# Fitting a minibinder to a ferredoxin domain

A glutamate stands in the middle of an otherwise greasy stretch of helix, with proline, methionine and leucine for neighbours. What should a binder put beside it? The target is a (2Fe-2S) ferredoxin domain-containing protein from Bacillota, and the binder is a helical miniprotein of 69 residues. Every structure and outcome here is computed, and none has been measured in an experiment.

Target sequence: MKIAICTGSKCTFYGSSHIIESLEDLQESMQTMEGIRDDFVLEIELLPCEGHCKGDEKVAPLVYVDGEAVPMATGPMIMERVLNEAMRID

Starting binder: PKEIVKILLKVMKGGPEFNDEAFDELVKYVDKGKVDKHLIRLIKIFAKATDSPAAKNLLERLIHYMEKQ

The predicted pose of the binder on its target:
């Protein structure tokens, strides 16, 4: 599972660094947690800004979950996606 | 551990009207000894991550309850 996080100035202002911190904490926590799939791997990638926030449209902070764009992302939103996959929660 | 995580995810998504039931259910798991140090760490991560004052309050109350044990 690959999470790509935009680190542009606007996305950082709207909280992408908080999302990064939350995911790094979660990644570390899952290493010792029961119920995590043996074959589950969480990859966190930091991306440069691609200019998607330049319009008036609210897209920041922008996160990609396995290539799917998730605009206006929050830590809890992304953590849910991660844990649903890591633990096979339906 | 899946059931506890399911409740935590519902707390993060749900409104404050669900919180009393969620808190009571989580307390039952704590009392049964089903919440180990790894799950406590996860609860703290959720409490720090959430932008919901209601969810943060519930999770911090739960953390205080667990530390009182």
């Amino acid at each position: 599972m690959k999470i790509a996080i935009c680190t542009g100035s606007k996305c950082t202002f709207y909280g992408s660094s908080h999302i990064i911190e939350s995911l790094e904490d979660l990644q570390e926590s899952m290493q010792t947690m029961e119920g995590i799939r043996d074959d589950f791997v969480l990859e966190i990638e930091l991306l440069p800004c691609e200019g998607h926030c330049k319009g008036d449209e609210k897209v920041a902070p922008l996160v990609y979950v396995d290539g799917e764009a998730v605009p206006m992302a929050t830590g809890p939103m992304i953590m849910e996606r991660v844990l649903n996959e890591a633990m096979r929660i339906d | 551990p899946k059931e506890i995580v399911k409740i935590l995810l519902k707390v993060m998504k749900g409104g404050p009207e669900f919180n009393d039931e969620a808190f009571d259910e989580l307390v039952k798991y704590v009392d049964k000894g089903k919440v180990d140090k790894h799950l406590i760490r996860l609860i703290k991560i959720f409490a720090k991550a959430t932008d919901s004052p209601a969810a943060k309050n519930l999770l911090e109350r739960l953390i205080h309850y667990m530390e009182k044990q």

That glutamate is target Glu80. From binder helix 1, Leu9 rests against it and Lys13 forms a salt bridge with it, while Val5 lies against target Leu83, Met87 and Ile89. On binder helix 3, His38 and Leu42 meet target Met33, Phe46 covers target Met79 and Leu83, and Arg41, Ile45 and Lys48 follow an acidic target helix.

Each variant is built on, and compared with, the incumbent, meaning the best design so far. Target residues are always identified as such; the rest belong to the binder.

## The two contact helices

Does K6R/L9D/D51N favour or disfavour binding to the target?

Prediction: it disfavours binding, and the starting design stays. Asp9 puts a negative charge beside target Glu80, where leucine offered a nonpolar surface, and Arg6 loses the hold Lys6 had on target Ile89. Position 51 grazes target Thr74 either way. The binder shifts, and Lys2 loses its hydrogen bond to the backbone of target Met87. Charge repulsion is a likely cause, though it is not tested alone.

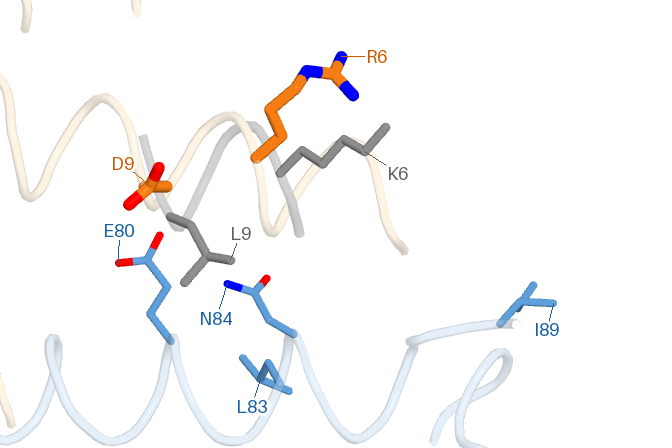
L9D and K6R near target Glu80, Leu83 and Ile89, with old side chains in gray, new ones in orange and target residues in blue. In every panel, a dashed line is a polar contact in that particular model; the text goes by what most predictions agree on, which may be fewer bonds.

What consequence does P1M/F18D/H38S have for binding?

Prediction: essentially none, so the incumbent remains. Ser38 keeps contact with target Met33 but gives up the histidine's hydrogen bond to target Thr32, which suggests that bond is dispensable. Met1 lies on target Met33 and Met87, whereas proline touched target Glu34. Binder position 18 sits in a loop off the interface.

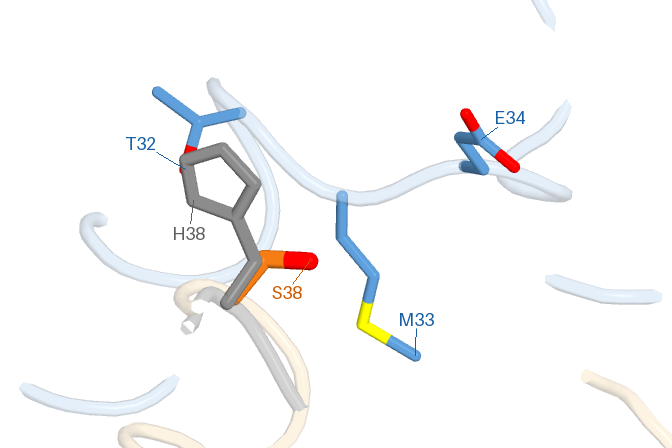
H38S beside target Thr32, Met33 and Glu34.

A quick check on P1M/I45Y/F46M/A49Q: gain, loss or wash?

Prediction: a large loss, and nothing is kept. Tyr45 trades isoleucine's contact with target Asp25 for target Ser22, Leu26 and Met79. Gln49 hydrogen-bonds to target Ser22, replacing a backbone bond to target His18. Met46 keeps target Met79 but not Leu83, and position 1 still touches target Glu34. Meanwhile, Lys48 loses its salt bridge to target Asp25. The larger residues at 45 and 49 may unseat helix 3 even while making new contacts.

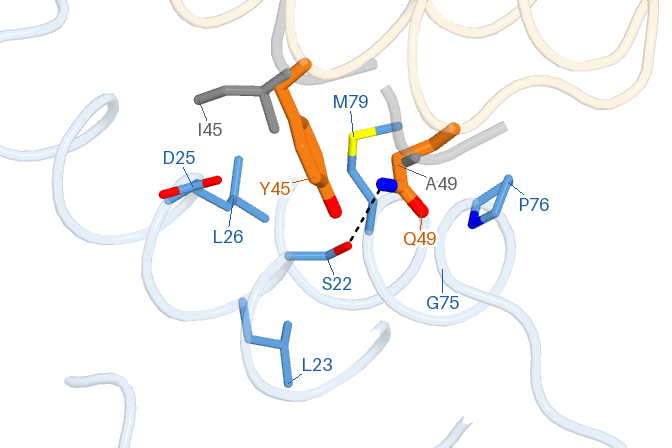
I45Y and A49Q among target Ser22, Asp25, Leu26, Pro76 and Met79.

We need a binder at least as good as the incumbent. Does K13L/H38A/F46M clear that bar?

Prediction: yes, it surpasses the incumbent and replaces it. Leu13 gives up the salt bridge but lies against both target Pro76 and Glu80. Ala38 retains target Met33 while releasing Thr32, and Met46 only brushes the residues phenylalanine covered. Leu9 now reaches target Leu83, and Met12 reaches target Met79. Closer nonpolar packing along helix 1 plausibly outweighs the lost polar bonds, although no single change can claim the credit.

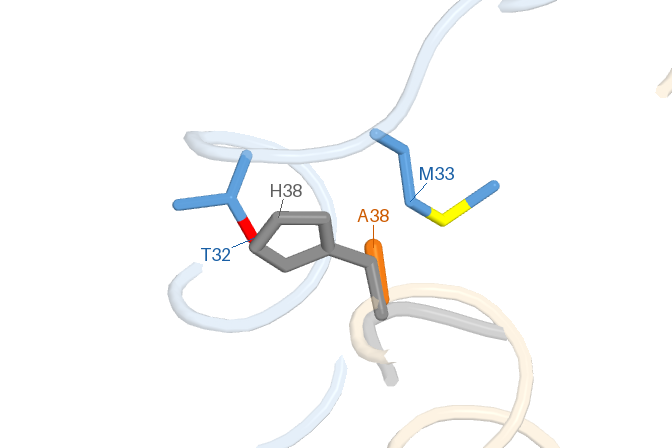
H38A beside target Thr32 and Met33.

## The acidic helix, the nonpolar patch and their surroundings

Does D20E/K32R/A54T favour or disfavour binding?

Prediction: it does neither, and is not carried forward. Positions 20 and 32 on helix 2 and position 54 on helix 4 make no lasting contact with the target before or after, and every charge is preserved.

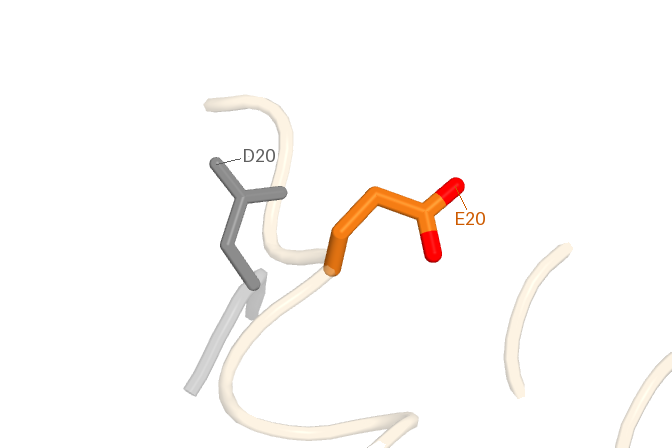
D20E, with no target residue near enough to draw.

What happens to binding with K6M/I45L/K48M/A49L?

Prediction: it becomes weaker, so the incumbent holds. Leu45 adds target Leu26 and Met79 to its contacts, and Leu49 settles on target Ser22 and Pro76, which alanine only skimmed. But Met48 cannot make lysine's salt bridges to target Glu21 and Asp25, and both Met6 and Val5 come away from target Ile89. The extra packing apparently fails to repay those losses.

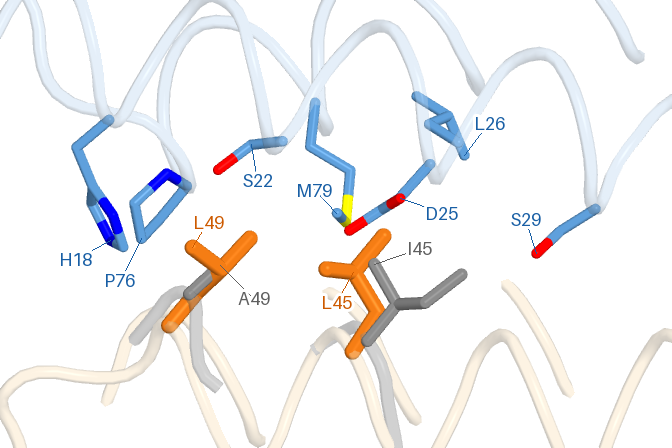
I45L and A49L near target Ser22, Asp25, Leu26, Pro76 and Met79.

Is L9Y/L13Y/M46I a gain, a loss or a wash?

Prediction: a loss, and the variant is set aside. Tyr9 keeps leucine's contacts and hydrogen-bonds to target Asn84 and the backbone of target Glu80. Tyr13 bonds to the backbone of target Pro76 and Met77. Yet position 13 no longer packs against that proline, Met12 leaves target Met79, and Ile46 scarcely reaches it. Hydrogen bonds must compete with water, so they may be poor payment for a close nonpolar fit.

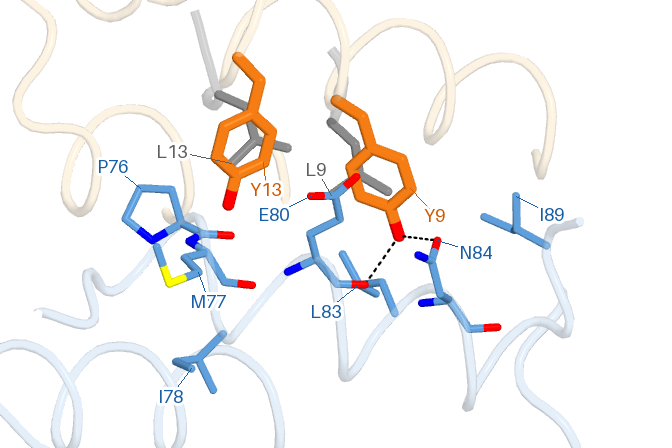
L9Y and L13Y along target Pro76, Met77, Glu80, Leu83 and Asn84.

Is D20E/K44R/E60K at least as good as the incumbent?

Prediction: yes, it matches the incumbent without displacing it. None of these positions, on helices 2, 3 and 4 respectively, engages the target in either form. Even the charge reversal at 60 appears to be tolerated.

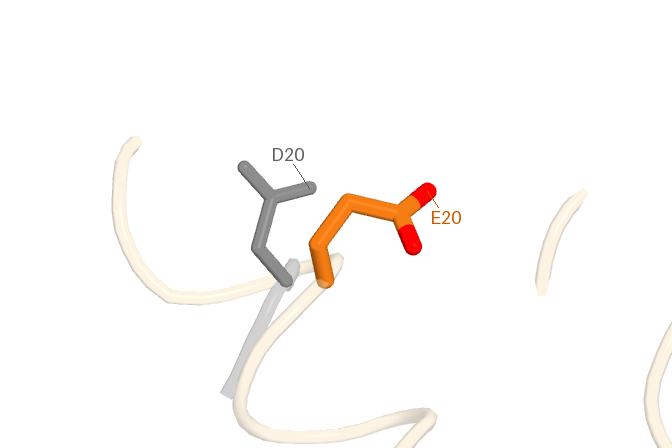
D20E on the binder, with no target residue within drawing distance.

Does V5Y/K6M/L9Y/M12Y work for or against binding?

Prediction: strongly against, and the incumbent stays. Val5, Lys6, Leu9 and Met12 form a strip that covers the target from Pro76 to Ile89. The variant cannot be placed reliably on the target, so its contacts are unknown. A reasonable inference is that three tyrosines are too bulky for this face of helix 1.

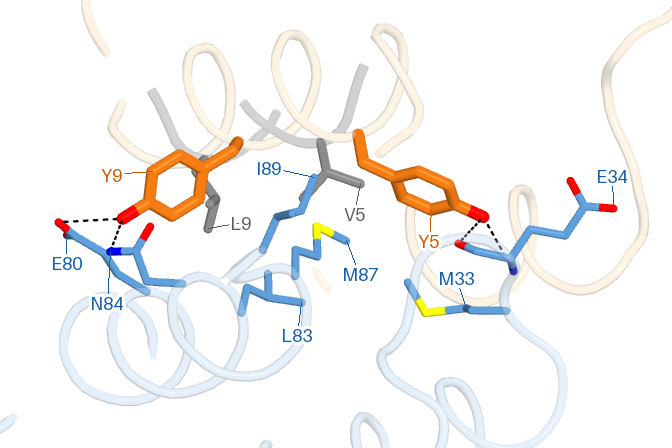
V5Y and L9Y with target Met33, Glu80, Leu83, Met87 and Ile89.

What does I7V/K32R/K34H do to binding?

Prediction: binding is about unchanged, and so the incumbent continues. These positions, in helix 1, helix 2 and the following loop, stay clear of the target. Ala49 gains contact with target Pro76, to no evident benefit. Notice that a residue such as Ile7 can belong to a contact helix without joining the interface.

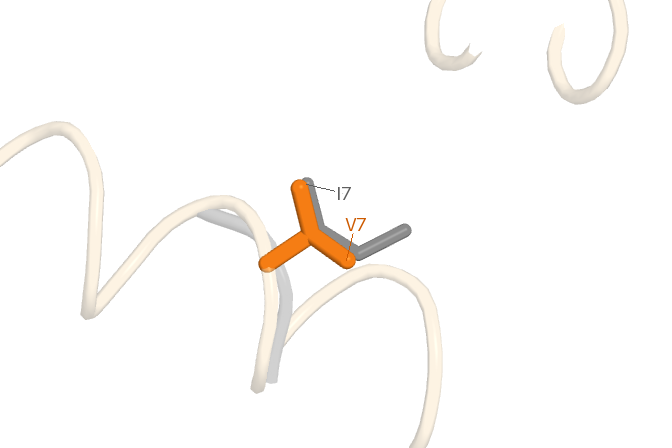
I7V, with no target residue close enough to show.

How about L9I/V35P/L39M/E60K: gain, loss or wash?

Prediction: a wash, and it is not adopted. Ile9 meets target Glu80 and Leu83 just as leucine does, as befits a nonpolar side chain of the same size. Met39 loses a faint touch on target Met33, while positions 35 and 60 remain off the interface.

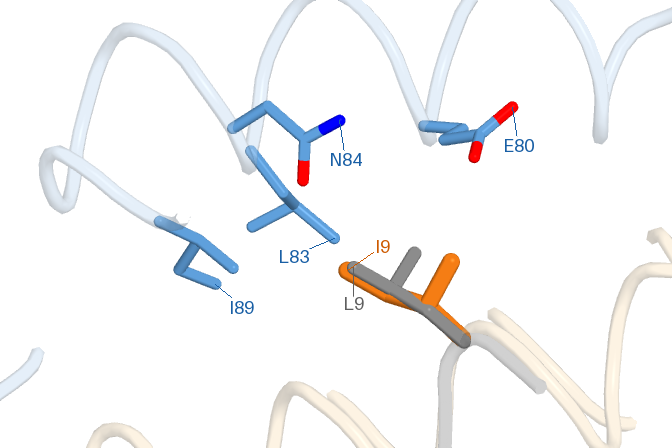
L9I beside target Glu80, Leu83 and Asn84.

Does I45W/K48R/A49P meet the standard of the incumbent?

Prediction: no, it falls far short and is dropped. In the incumbent, Ile45 rests on target Asp25, Lys48 pairs with target Glu21 and Asp25, and Ala49 lightly touches the surface. No dependable arrangement emerges for the variant. Arginine preserves the charge, so suspicion falls more on tryptophan's bulk and on proline, which lacks the backbone amide hydrogen a helix uses.

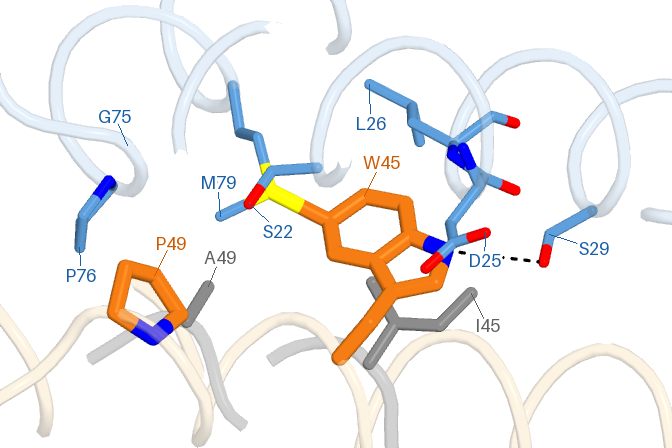
I45W and A49P with target Ser22, Asp25, Leu26, Pro76 and Met79.

## Helix 1 and the scaffold behind it

Does E3R/L9I/V30A favour or disfavour binding?

Prediction: it favours binding, and this becomes the incumbent. Ile9 keeps leucine's contacts with target Glu80 and Leu83, while position 3 on helix 1 and position 30 on helix 2 have no stable partner on the target. The contacts do not explain the gain. L9I also appeared in a neutral variant, so we cannot simply credit isoleucine.

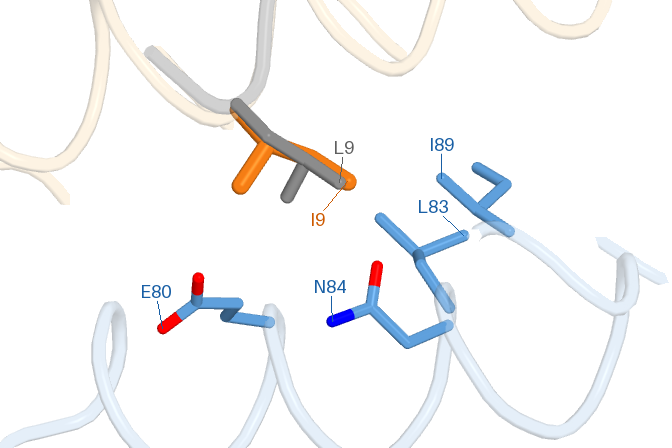
L9I near target Glu80, Leu83 and Ile89.

What consequence does V5W/L13K/M46V/D51Y have for binding?

Prediction: binding becomes much weaker, and the incumbent stands. Trp5 keeps target Met87 but exchanges target Ile89 for Met33. Lys6 also leaves target Ile89, and Lys2 moves onto it, losing a hydrogen bond to the backbone of target Arg88. Lys13 restores the salt bridge to target Glu80 at the expense of target Pro76. Val46 remains marginal, and Tyr51 gains packing on target His18 and Thr74. Disturbed seating of helix 1 may be the main cost.

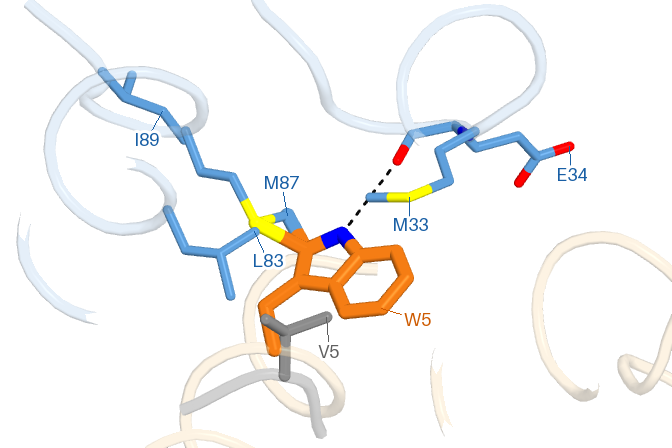
V5W among target Met33, Leu83, Met87 and Ile89.

Would you call P16D/D24R/K28R/H64R a gain, a loss or a wash?

Prediction: a gain, and it takes over as incumbent. Position 16 lies in a loop, 24 and 28 on helix 2, and 64 on helix 4. None holds the target before or after, so direct contacts offer no explanation. The binder becomes more positive overall, which might suit this acidic site, but an effect on its own fold is also possible.

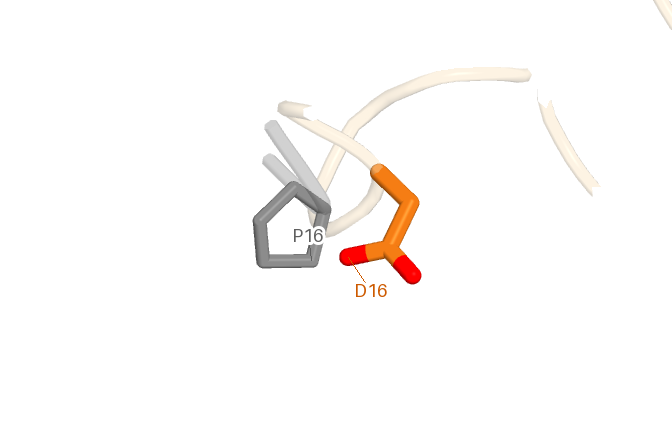
P16D, with no target residue near enough to appear.

Does V5F/I9Y/R41L/K48H clear the bar set by the incumbent?

Prediction: no, it misses by a wide margin and is discarded. The variant has no trustworthy placement, so we can only consider what is replaced. Compact Val5 and Ile9, which fit against target Glu80, Leu83, Met87 and Ile89, become aromatic. Arg41 and Lys48, which pair with target Glu28, Glu21 and Asp25, become leucine and a mostly uncharged histidine. Shape and charge matching probably both suffer.

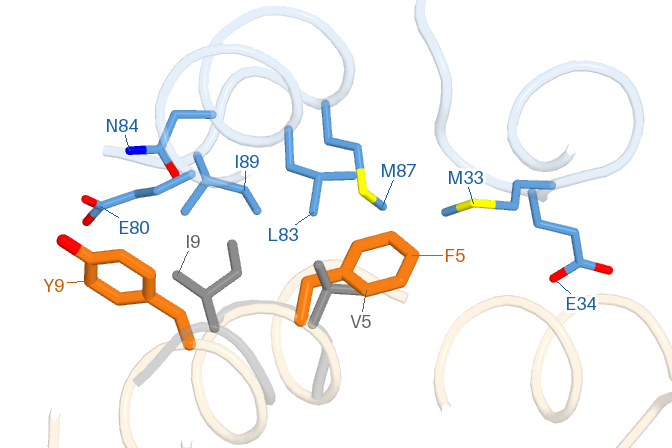
V5F and I9Y, laid onto the earlier design's pose, near target Glu80, Leu83, Met87 and Ile89.

Does A22L/D31R/V35P help or hinder binding?

Prediction: it hinders binding, and the incumbent is retained. These positions in helix 2 and the next loop never settle against the target, so the contacts give no reason. V35P was tolerated in other company, which hints that A22L or D31R disturbs the binder's own structure.

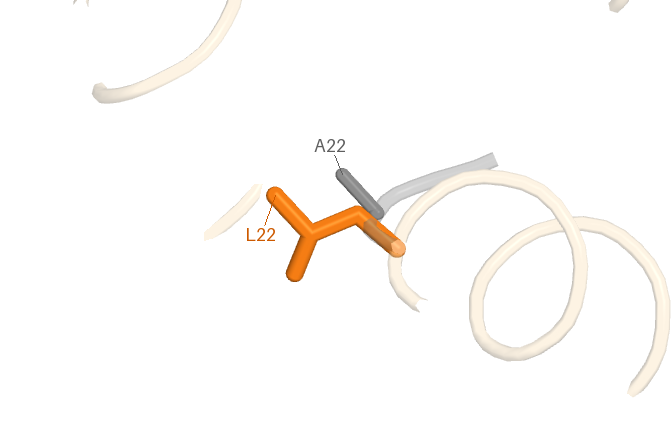
A22L, with no target residue in drawing range.

## The whole interface

The best design combines K13L/H38A/F46M, E3R/L9I/V30A and P16D/D24R/K28R/H64R. It is predicted to be far better than the start, and its interface is modelled with confidence.

Final binder: PKRIVKILIKVMLGGDEFNDEAFRELVRYADKGKVDKALIRLIKIMAKATDSPAAKNLLERLIRYMEKQ

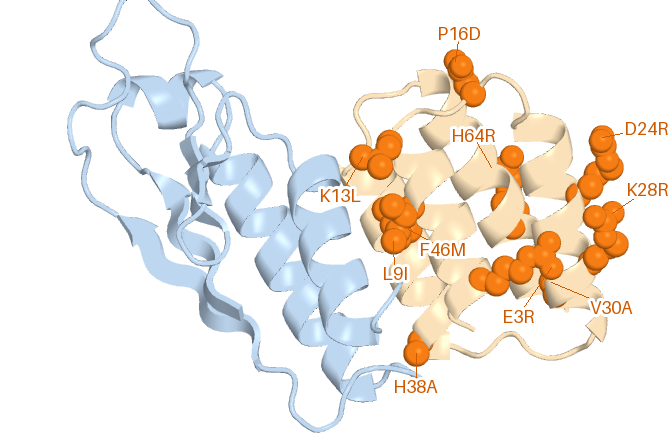
The final complex, with the target in pale blue, the binder in pale orange and side chains that differ from the start as orange spheres.

So what does this target want? On helix 1, the predictions favour nonpolar side chains without rings: valine at 5 against target Met87 and Ile89, leucine or isoleucine at 9 against target Glu80 and Leu83, and Met12 and Leu13 around target Pro76. Target Glu80 appears to need no salt bridge. Near the start of the helix, Lys2 bonds to the backbone of target Met87 and Arg88, and Lys6 rests on target Ile89.

On helix 3, they favour positive charges at 41 and 48, facing target Glu28, Glu21 and Asp25. Ala38 and Leu42 cover target Met33, Ile45 lies on target Asp25, and a small Ala49 fits against target Pro76 and Met79.

Because the changes came in groups, the warnings are inferences. The predictions argue against aromatic residues at 5, 9, 12, 13 and 45, an acid at 9, a larger residue or proline at 49, and loss of the positive charge at 48. They favour a compact nonpolar face flanked by basic side chains, even over bulkier alternatives that add contacts.